The target is an acyl-CoA thioesterase from the Terrabacteria group.

Target sequence: MDIVPVTTRHLVKNADLNHHGTLFAGRMAEWFVETGLMAAAAFIPVENIVCLNIHNMVFKKPVQLGEIVKFTGKIVLAGRTSLIANICMRVGDTEIVNGFITYVNVGKNGRPIPHNVVIEATREEDIALQEQAKKLHR

Starting nanobody, numbered sequentially along the chain: DVQLVESGGGVVQPGGSLRLSCVASGYSISRFIMGWYRQAPGKEREKVAHILLSGSTLYADSAKGRFTISRDESKNTVYLQMNSLRPEDTAAYYCRAFTAFSAAGYWGQGTLVTVSS

Computed backbone of the complex, before any changes:
């Protein structure tokens, strides 16, 4: 399957702020995980997806009240039971977060089960992301 | 102690509309992925729609353009607005609450929708 990104957007509201008046990292992480989840849900049922590992999440700049954040998520690697997503968060053209999450396809008993997803990276950008994801998969 | 109670099912003619409700008790729906599922007689349960913690929505192909999932956090309620109903939409409809961090979740007992002339 070709890599197809999923995009989500959020307006930063007063309820989303920490006590310093910037976007709370926990809320940002929630949106980050959900964007990757939506990307994985294009391939396997969302109720069978469990987040196994958030590999890295580096907050490059604070985000202010009233800003609109855009998340782009895409599945860049498929293992036997796993899918690895890349998620990027931006405000305008400024990258705030870029990171990877491993999701697992689970059965009714909560144990990992194989999926039949095939990911083909053809664009140079996606090939680079897939190579990065392979290093996390080990 | 978490309970999910569905309502709003009934008998409707083809082309008609119904709105299902799922009232949660025990904690806030804002902490869960909420979903609607259905099971027709003799068939396996299938997804219909989901609404994520952020409010983002996911739909099964059979539901796109006809069904809308929504929520009202002040009433701790999730809705499924079903329009342009067809006989193949006849099923028991179930509400579910779960998260991306556990395979466990909660189910309602279901509400029956019958689409027939």
């Amino acid at each position: 399957m070709d890599i197809v990104p999923v995009t989500t957007r959020h307006l930063v509201k007063n309820a989303d702020l920490n006590h310093h008046g910037t976007l709370f990292a926990g809320r940002m992480a929630e949106w980050f995980v959900e964007t990757g989840l939506m990307a994985a849900a294009a391939f396997i049922p969302v109720e069978n997806i469990v987040c196994l590992n958030i590999h890295n999440m580096v907050f490059k700049k604070p985000v202010q009240l009233g800003e609109i954040v855009k998340f782009t998520g895409k599945i860049v690697l498929a293992g036997r039971t796993s899918l690895i997503a890349n998620i990027c968060m931006r405000v305008g053209d400024t990258e705030i977060v870029n990171g990877f999450i491993t999701y697992v396809n689970v059965g009714k008993n909560g144990r990992p089960i194989p999926h039949n997803v095939v990911i083909e990276a053809t664009r140079e950008e996606d090939i680079a992301l897939q190579e990065q994801a392979k290093k996390l998969h080990r | 102690d978490v309970q999910l109670v569905e309502s709003g099912g009934g008998v409707v003619q083809p082309g008609g509309s119904l709105r299902l409700s799922c009232v949660a008790s025990g904690y806030s729906i804002s902490r869960f992925i909420m979903g609607w599922y259905r099971q027709a007689p003799g068939k396996e349960r299938e997804k219909v729609a989901h609404i994520l913690l952020s409010g983002s929505t996911l739909y099964a192909d059979s539901a796109k353009g006809r069904f809308t999932i929504s929520r009202d956090e002040s009433k701790n309620t999730v809705y499924l607005q079903m329009n342009s109903l067809r006989p193949e939409d006849t099923a028991a409809y179930y509400c579910r609450a779960f998260t991306a961090f556990s395979a466990a979740g909660y189910w309602g007992q279901g509400t029956l929708v019958t689409v027939s002339s």

All structures and binding effects described here are predicted by computation, not measured.

## Mutant 1: F101L

Phe101, in the binder's CDR3, packs against target Val33 and Cys51. The F101L variant is predicted to bind less well than the starting design. It has no reliably modelled complex, but leucine may be too small to replace the ring.

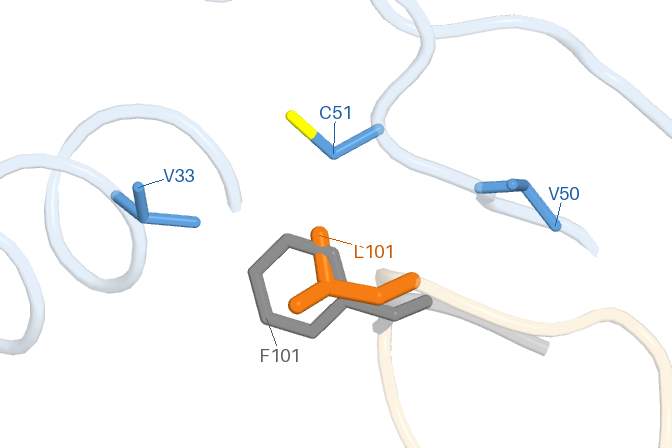
F101L beside target Val33, Val50 and Cys51, with the old side chain gray, the new one orange and target residues blue. These views use one predicted model apiece and draw its polar contacts as dashes; the description keeps to bonds found in a majority of the models.

## Mutant 2: A103M

Ala103 in CDR3 grazes target Val50, Val106 and Gly110. Relative to the running best, A103M weakens the predicted association. No dependable binding mode emerges, perhaps because methionine needs more room than this site offers.

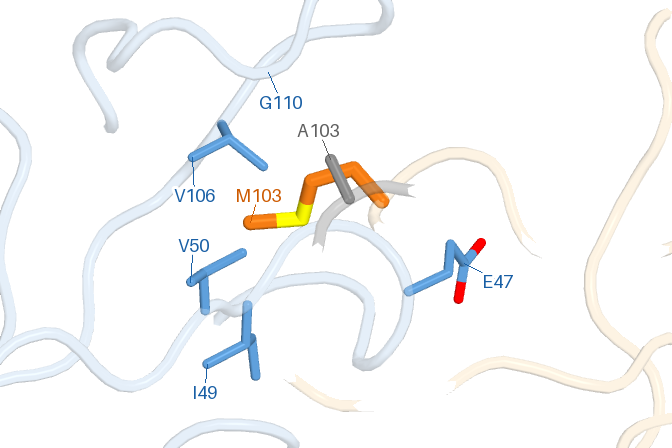
A103M laid onto the earlier pose, near target Val50, Val106 and Gly110.

## Mutant 3: S28T

Ser28 in CDR1 makes no lasting contact with the target. Computed affinity after S28T is essentially unchanged. Threonine also stays clear of the target, which probably makes its extra methyl group irrelevant. The substitution is not kept.

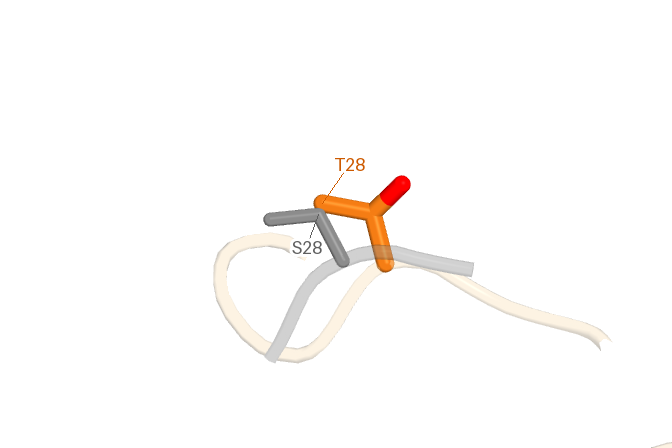
S28T, with no target residue close enough to draw.

## Mutant 4: F98Y

Phe98 in CDR3 lies against target Val46 and Glu47. The F98Y variant is expected to associate less readily than the running best. Its placement is uncertain, but the added hydroxyl may crowd the site or lose water without gaining a partner.

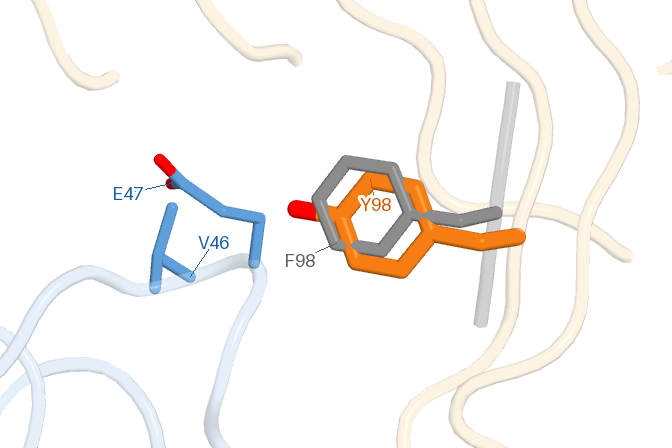
F98Y beside target Val46 and Glu47.

## Mutant 5: S56K

Ser56 in CDR2 rests on target Met38. The prediction flags S56K as probably looser than the running best. The mutant finds no clear position, and a long, charged side chain plausibly suits this nonpolar neighbour poorly.

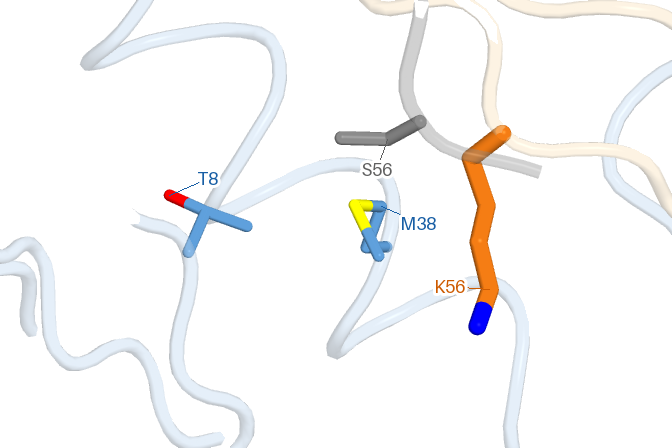
S56K near target Thr8 and Met38.

## Mutant 6: S102P

Ser102 in CDR3 only brushes target Val50. With S102P, the binder's modelled hold is weaker, and its orientation is unresolved. Proline restricts the backbone and may distort the neighbouring binder residues that meet the target's strand at Cys51.

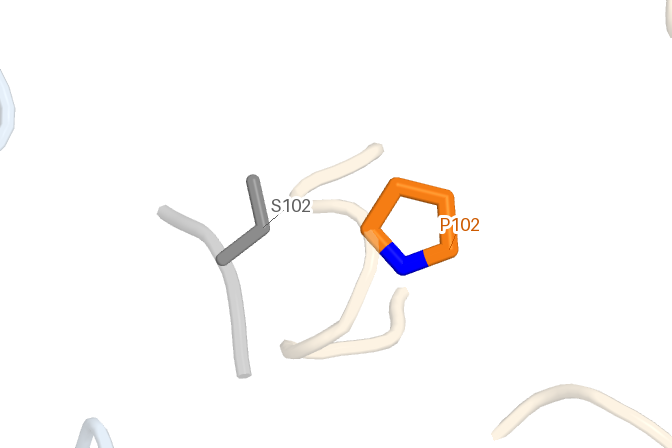
S102P laid onto the earlier pose, with no target residue close enough to draw.

## Mutant 7: F101N

F101N places a small amide where the binder's ring meets target Val33 and Cys51. The variant is predicted to be less able to bind. Its contacts cannot be assigned, but asparagine probably covers this nonpolar patch poorly.

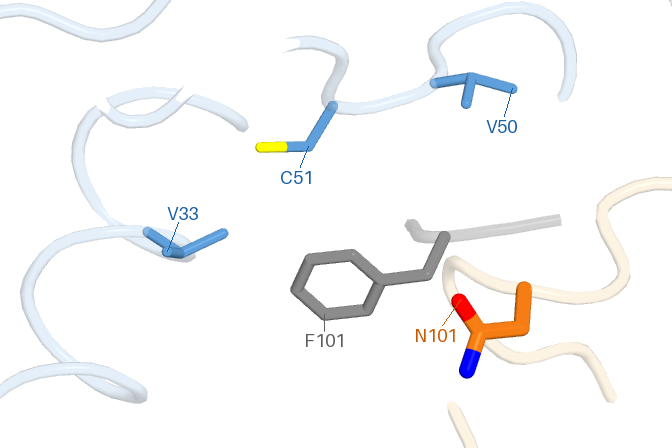
F101N laid onto the earlier pose, beside target Val33, Val50 and Cys51.

## Mutant 8: L52K

Leu52 in CDR2 packs against the helical target residues Glu34 and Met38. Relative to the running best, L52K weakens the computed association, and no convincing complex forms. Although lysine could in principle pair with Glu34, the position seems to need nonpolar packing more than a complementary charge.

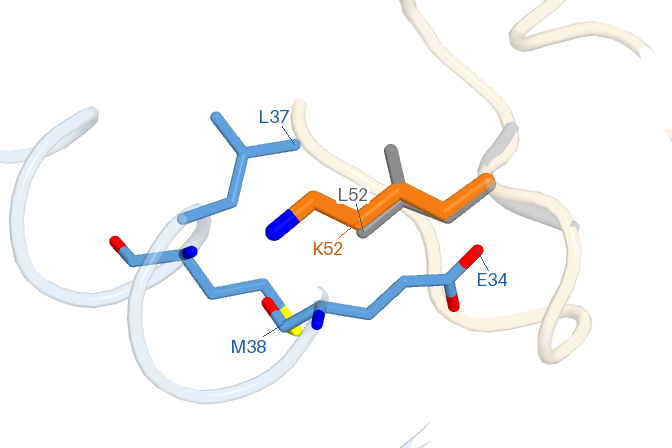
L52K laid onto the earlier pose, beside target Glu34, Leu37 and Met38.

## Mutant 9: F101M

F101M puts a flexible, nonpolar chain in place of the ring that touches target Val33 and Cys51. Predicted affinity turns out lower, with no trustworthy geometry. Taken with leucine and asparagine, this suggests that the flat aromatic shape matters beyond hydrophobicity alone.

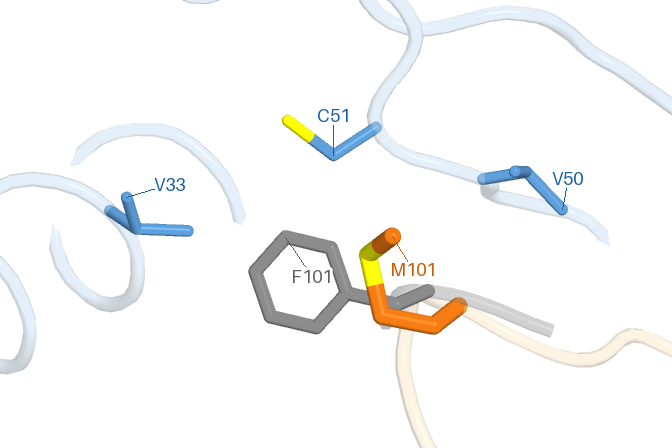
F101M beside target Val33, Val50 and Cys51.

## Mutant 10: L52P

L52P replaces the binder leucine lying on target Glu34 and Met38. The mutant is expected to associate less readily, and its docking is uncertain. Proline has less reach and may also disturb binder Leu53 and Ser54, whose backbones hydrogen-bond to Glu34.

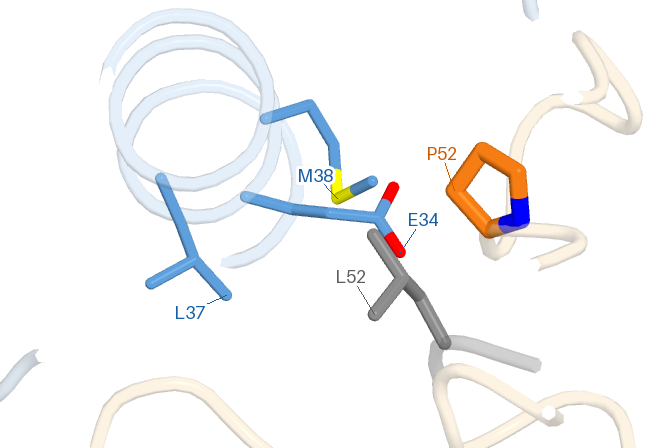
L52P beside target Glu34, Leu37 and Met38.

## Mutant 11: I33L

Ile33 in CDR1 lightly touches target Leu37. The calculation marks I33L as probably looser than the running best, without a settled arrangement. So marginal a contact hardly explains the loss, though isoleucine's branching may help support the binder's loops.

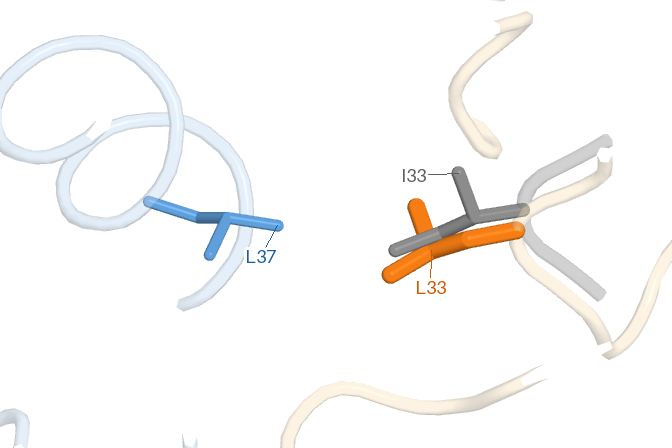
I33L near target Leu37.

## Mutant 12: A100T

Ala100 in CDR3 packs on target Leu37 and forms a backbone-to-backbone hydrogen bond with Cys51. In the A100T variant, the predicted hold is stronger. Threonine keeps both interactions and adds a hydrogen bond to the backbone of target Ile49. It probably suits this boundary between a nonpolar helix face and a strand because it offers both a methyl and a hydroxyl. This mutant becomes the running best.

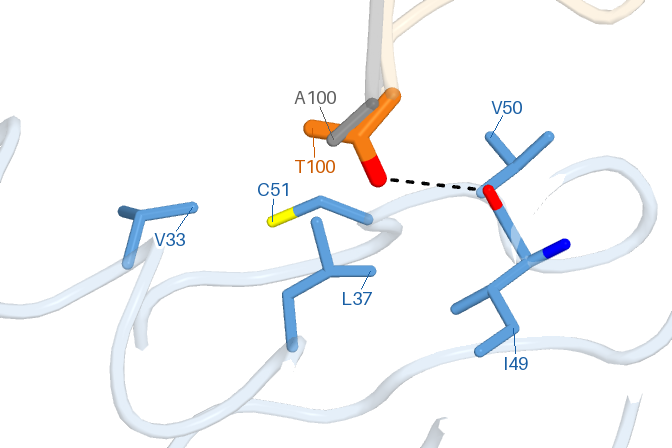
A100T among target Val33, Leu37, Ile49, Val50 and Cys51.

## Mutant 13: R96K

Arg96, at the base of CDR3, makes only glancing contact with target Glu47. The R96K variant is predicted to bind better than the running best. Lysine retains the positive charge and touches Glu47 just as lightly, so the contacts do not explain the gain. The running best now carries A100T+R96K.

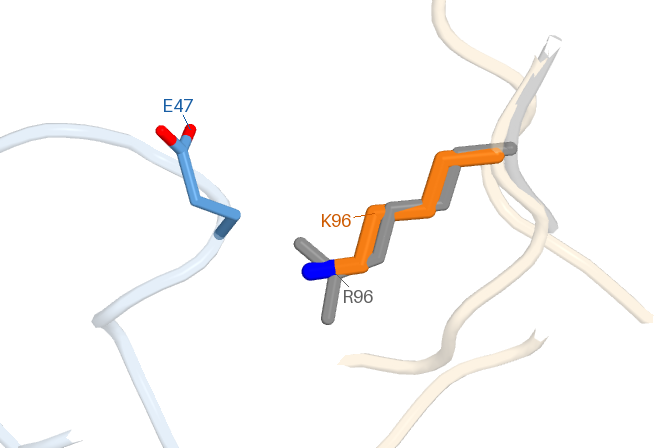
R96K near target Glu47.

## Mutant 14: I33N

I33N puts a polar residue where the binder's isoleucine skims target Leu37. Relative to the running best, it greatly weakens the predicted association and leaves no credible complex. Since leucine is also disfavored, both isoleucine's shape and its nonpolar character may matter, perhaps within the binder itself.

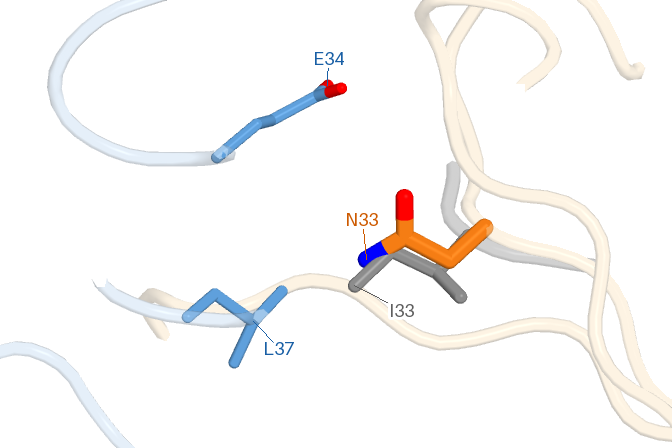
I33N near target Glu34 and Leu37.

## Mutant 15: K96V

Binder Lys96 sits at the fringe of target Glu47. Computed affinity following K96V turns out far lower, and the binding mode is undefined. Valine lacks the length and charge shared by arginine and lysine, so attraction to Glu47 may count despite little direct contact.

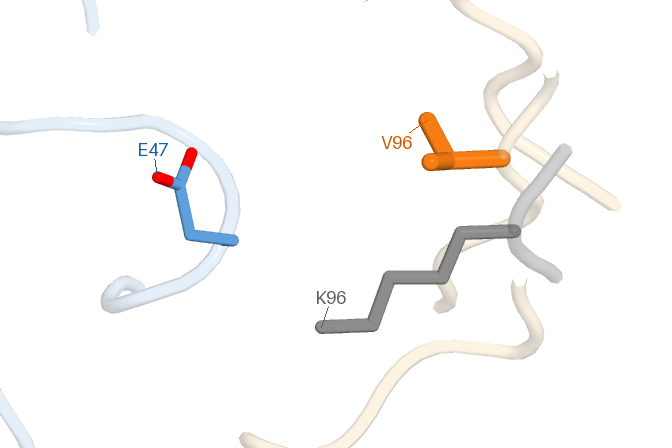
K96V near target Glu47.

## Mutant 16: L52F

L52F introduces a ring where the binder's leucine meets target Glu34 and Met38. The variant is expected to associate far more readily than the running best. Phenylalanine preserves both contacts and also reaches target Leu37 and Val46, while binder Leu58 loses its contact with Val46. The ring probably fills a broad nonpolar patch that leucine only partly covers and that lysine and proline suit poorly. L52F joins the running best.

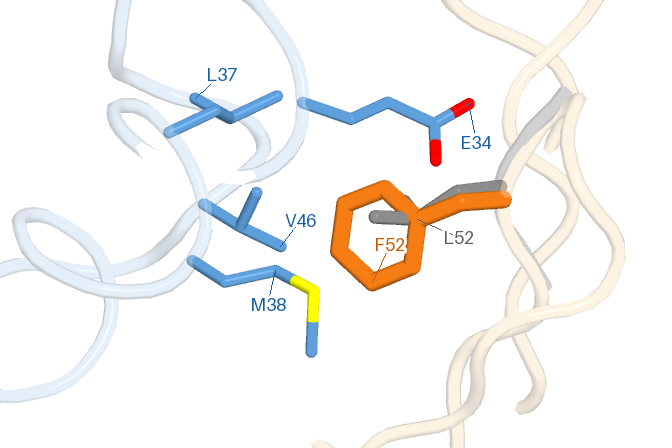
L52F among target Glu34, Leu37, Met38 and Val46.

## Mutant 17: T100S

In the running best, binder Thr100 packs on target Leu37 and hydrogen-bonds to the backbones of Ile49 and Cys51. The prediction flags T100S as probably looser. Serine keeps the Leu37 contact and the backbone-to-backbone bond with Cys51, but loses the side-chain hydrogen bonds. Threonine's methyl group may hold the hydroxyl in a useful orientation, and Thr100 stays.

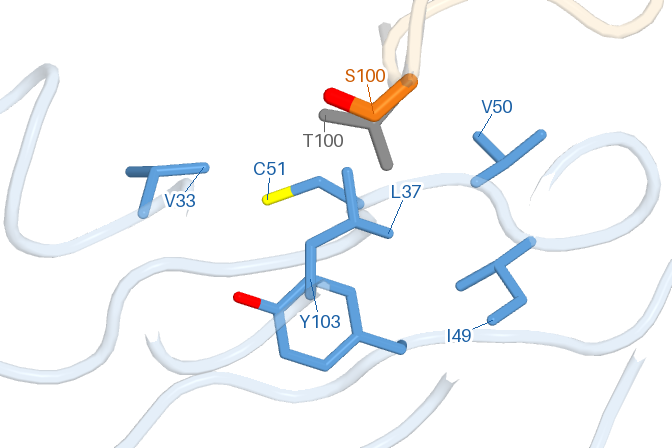
T100S near target Leu37, Ile49, Cys51 and Tyr103.

## What the target wants

The best design overall carries L52F+R96K+A100T. It has a confidently modelled interface and is predicted to bind far better than the starting nanobody.

Final sequence: DVQLVESGGGVVQPGGSLRLSCVASGYSISRFIMGWYRQAPGKEREKVAHIFLSGSTLYADSAKGRFTISRDESKNTVYLQMNSLRPEDTAAYYCKAFTTFSAAGYWGQGTLVTVSS

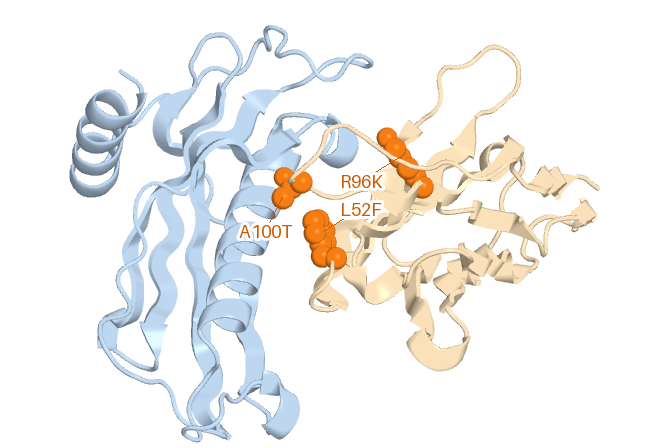
The final complex, with the target pale blue, the binder pale orange and the substituted side chains as orange spheres.

The predictions favor nonpolar coverage of target Leu37, Met38 and Val46, best supplied by phenylalanine at binder position 52. Around it, binder His50 and Phe98 pack on Val46, while Ser56 and Leu58 rest on Met38. At the target's strand, they favor threonine at binder position 100, bonding to the backbones of Ile49 and Cys51, and phenylalanine at 101, packed on Cys51.

The target's glutamates anchor the polar contacts. Glu34 hydrogen-bonds to the backbone of binder Leu53 and to Ser54, and Glu47 to the binder's framework Tyr37, though none of these binder residues is varied here. Near Glu47, the predictions favor a positive side chain at binder position 96, with lysine ahead of arginine.

On the binder, they disfavor lysine at 52 or 56, proline at 52 or 102, tyrosine at 98, methionine at 103 and the non-aromatic residues tried at 101. Light contact does not make a position free to change, since the largest predicted losses come from I33N and K96V, both at residues that scarcely meet the target.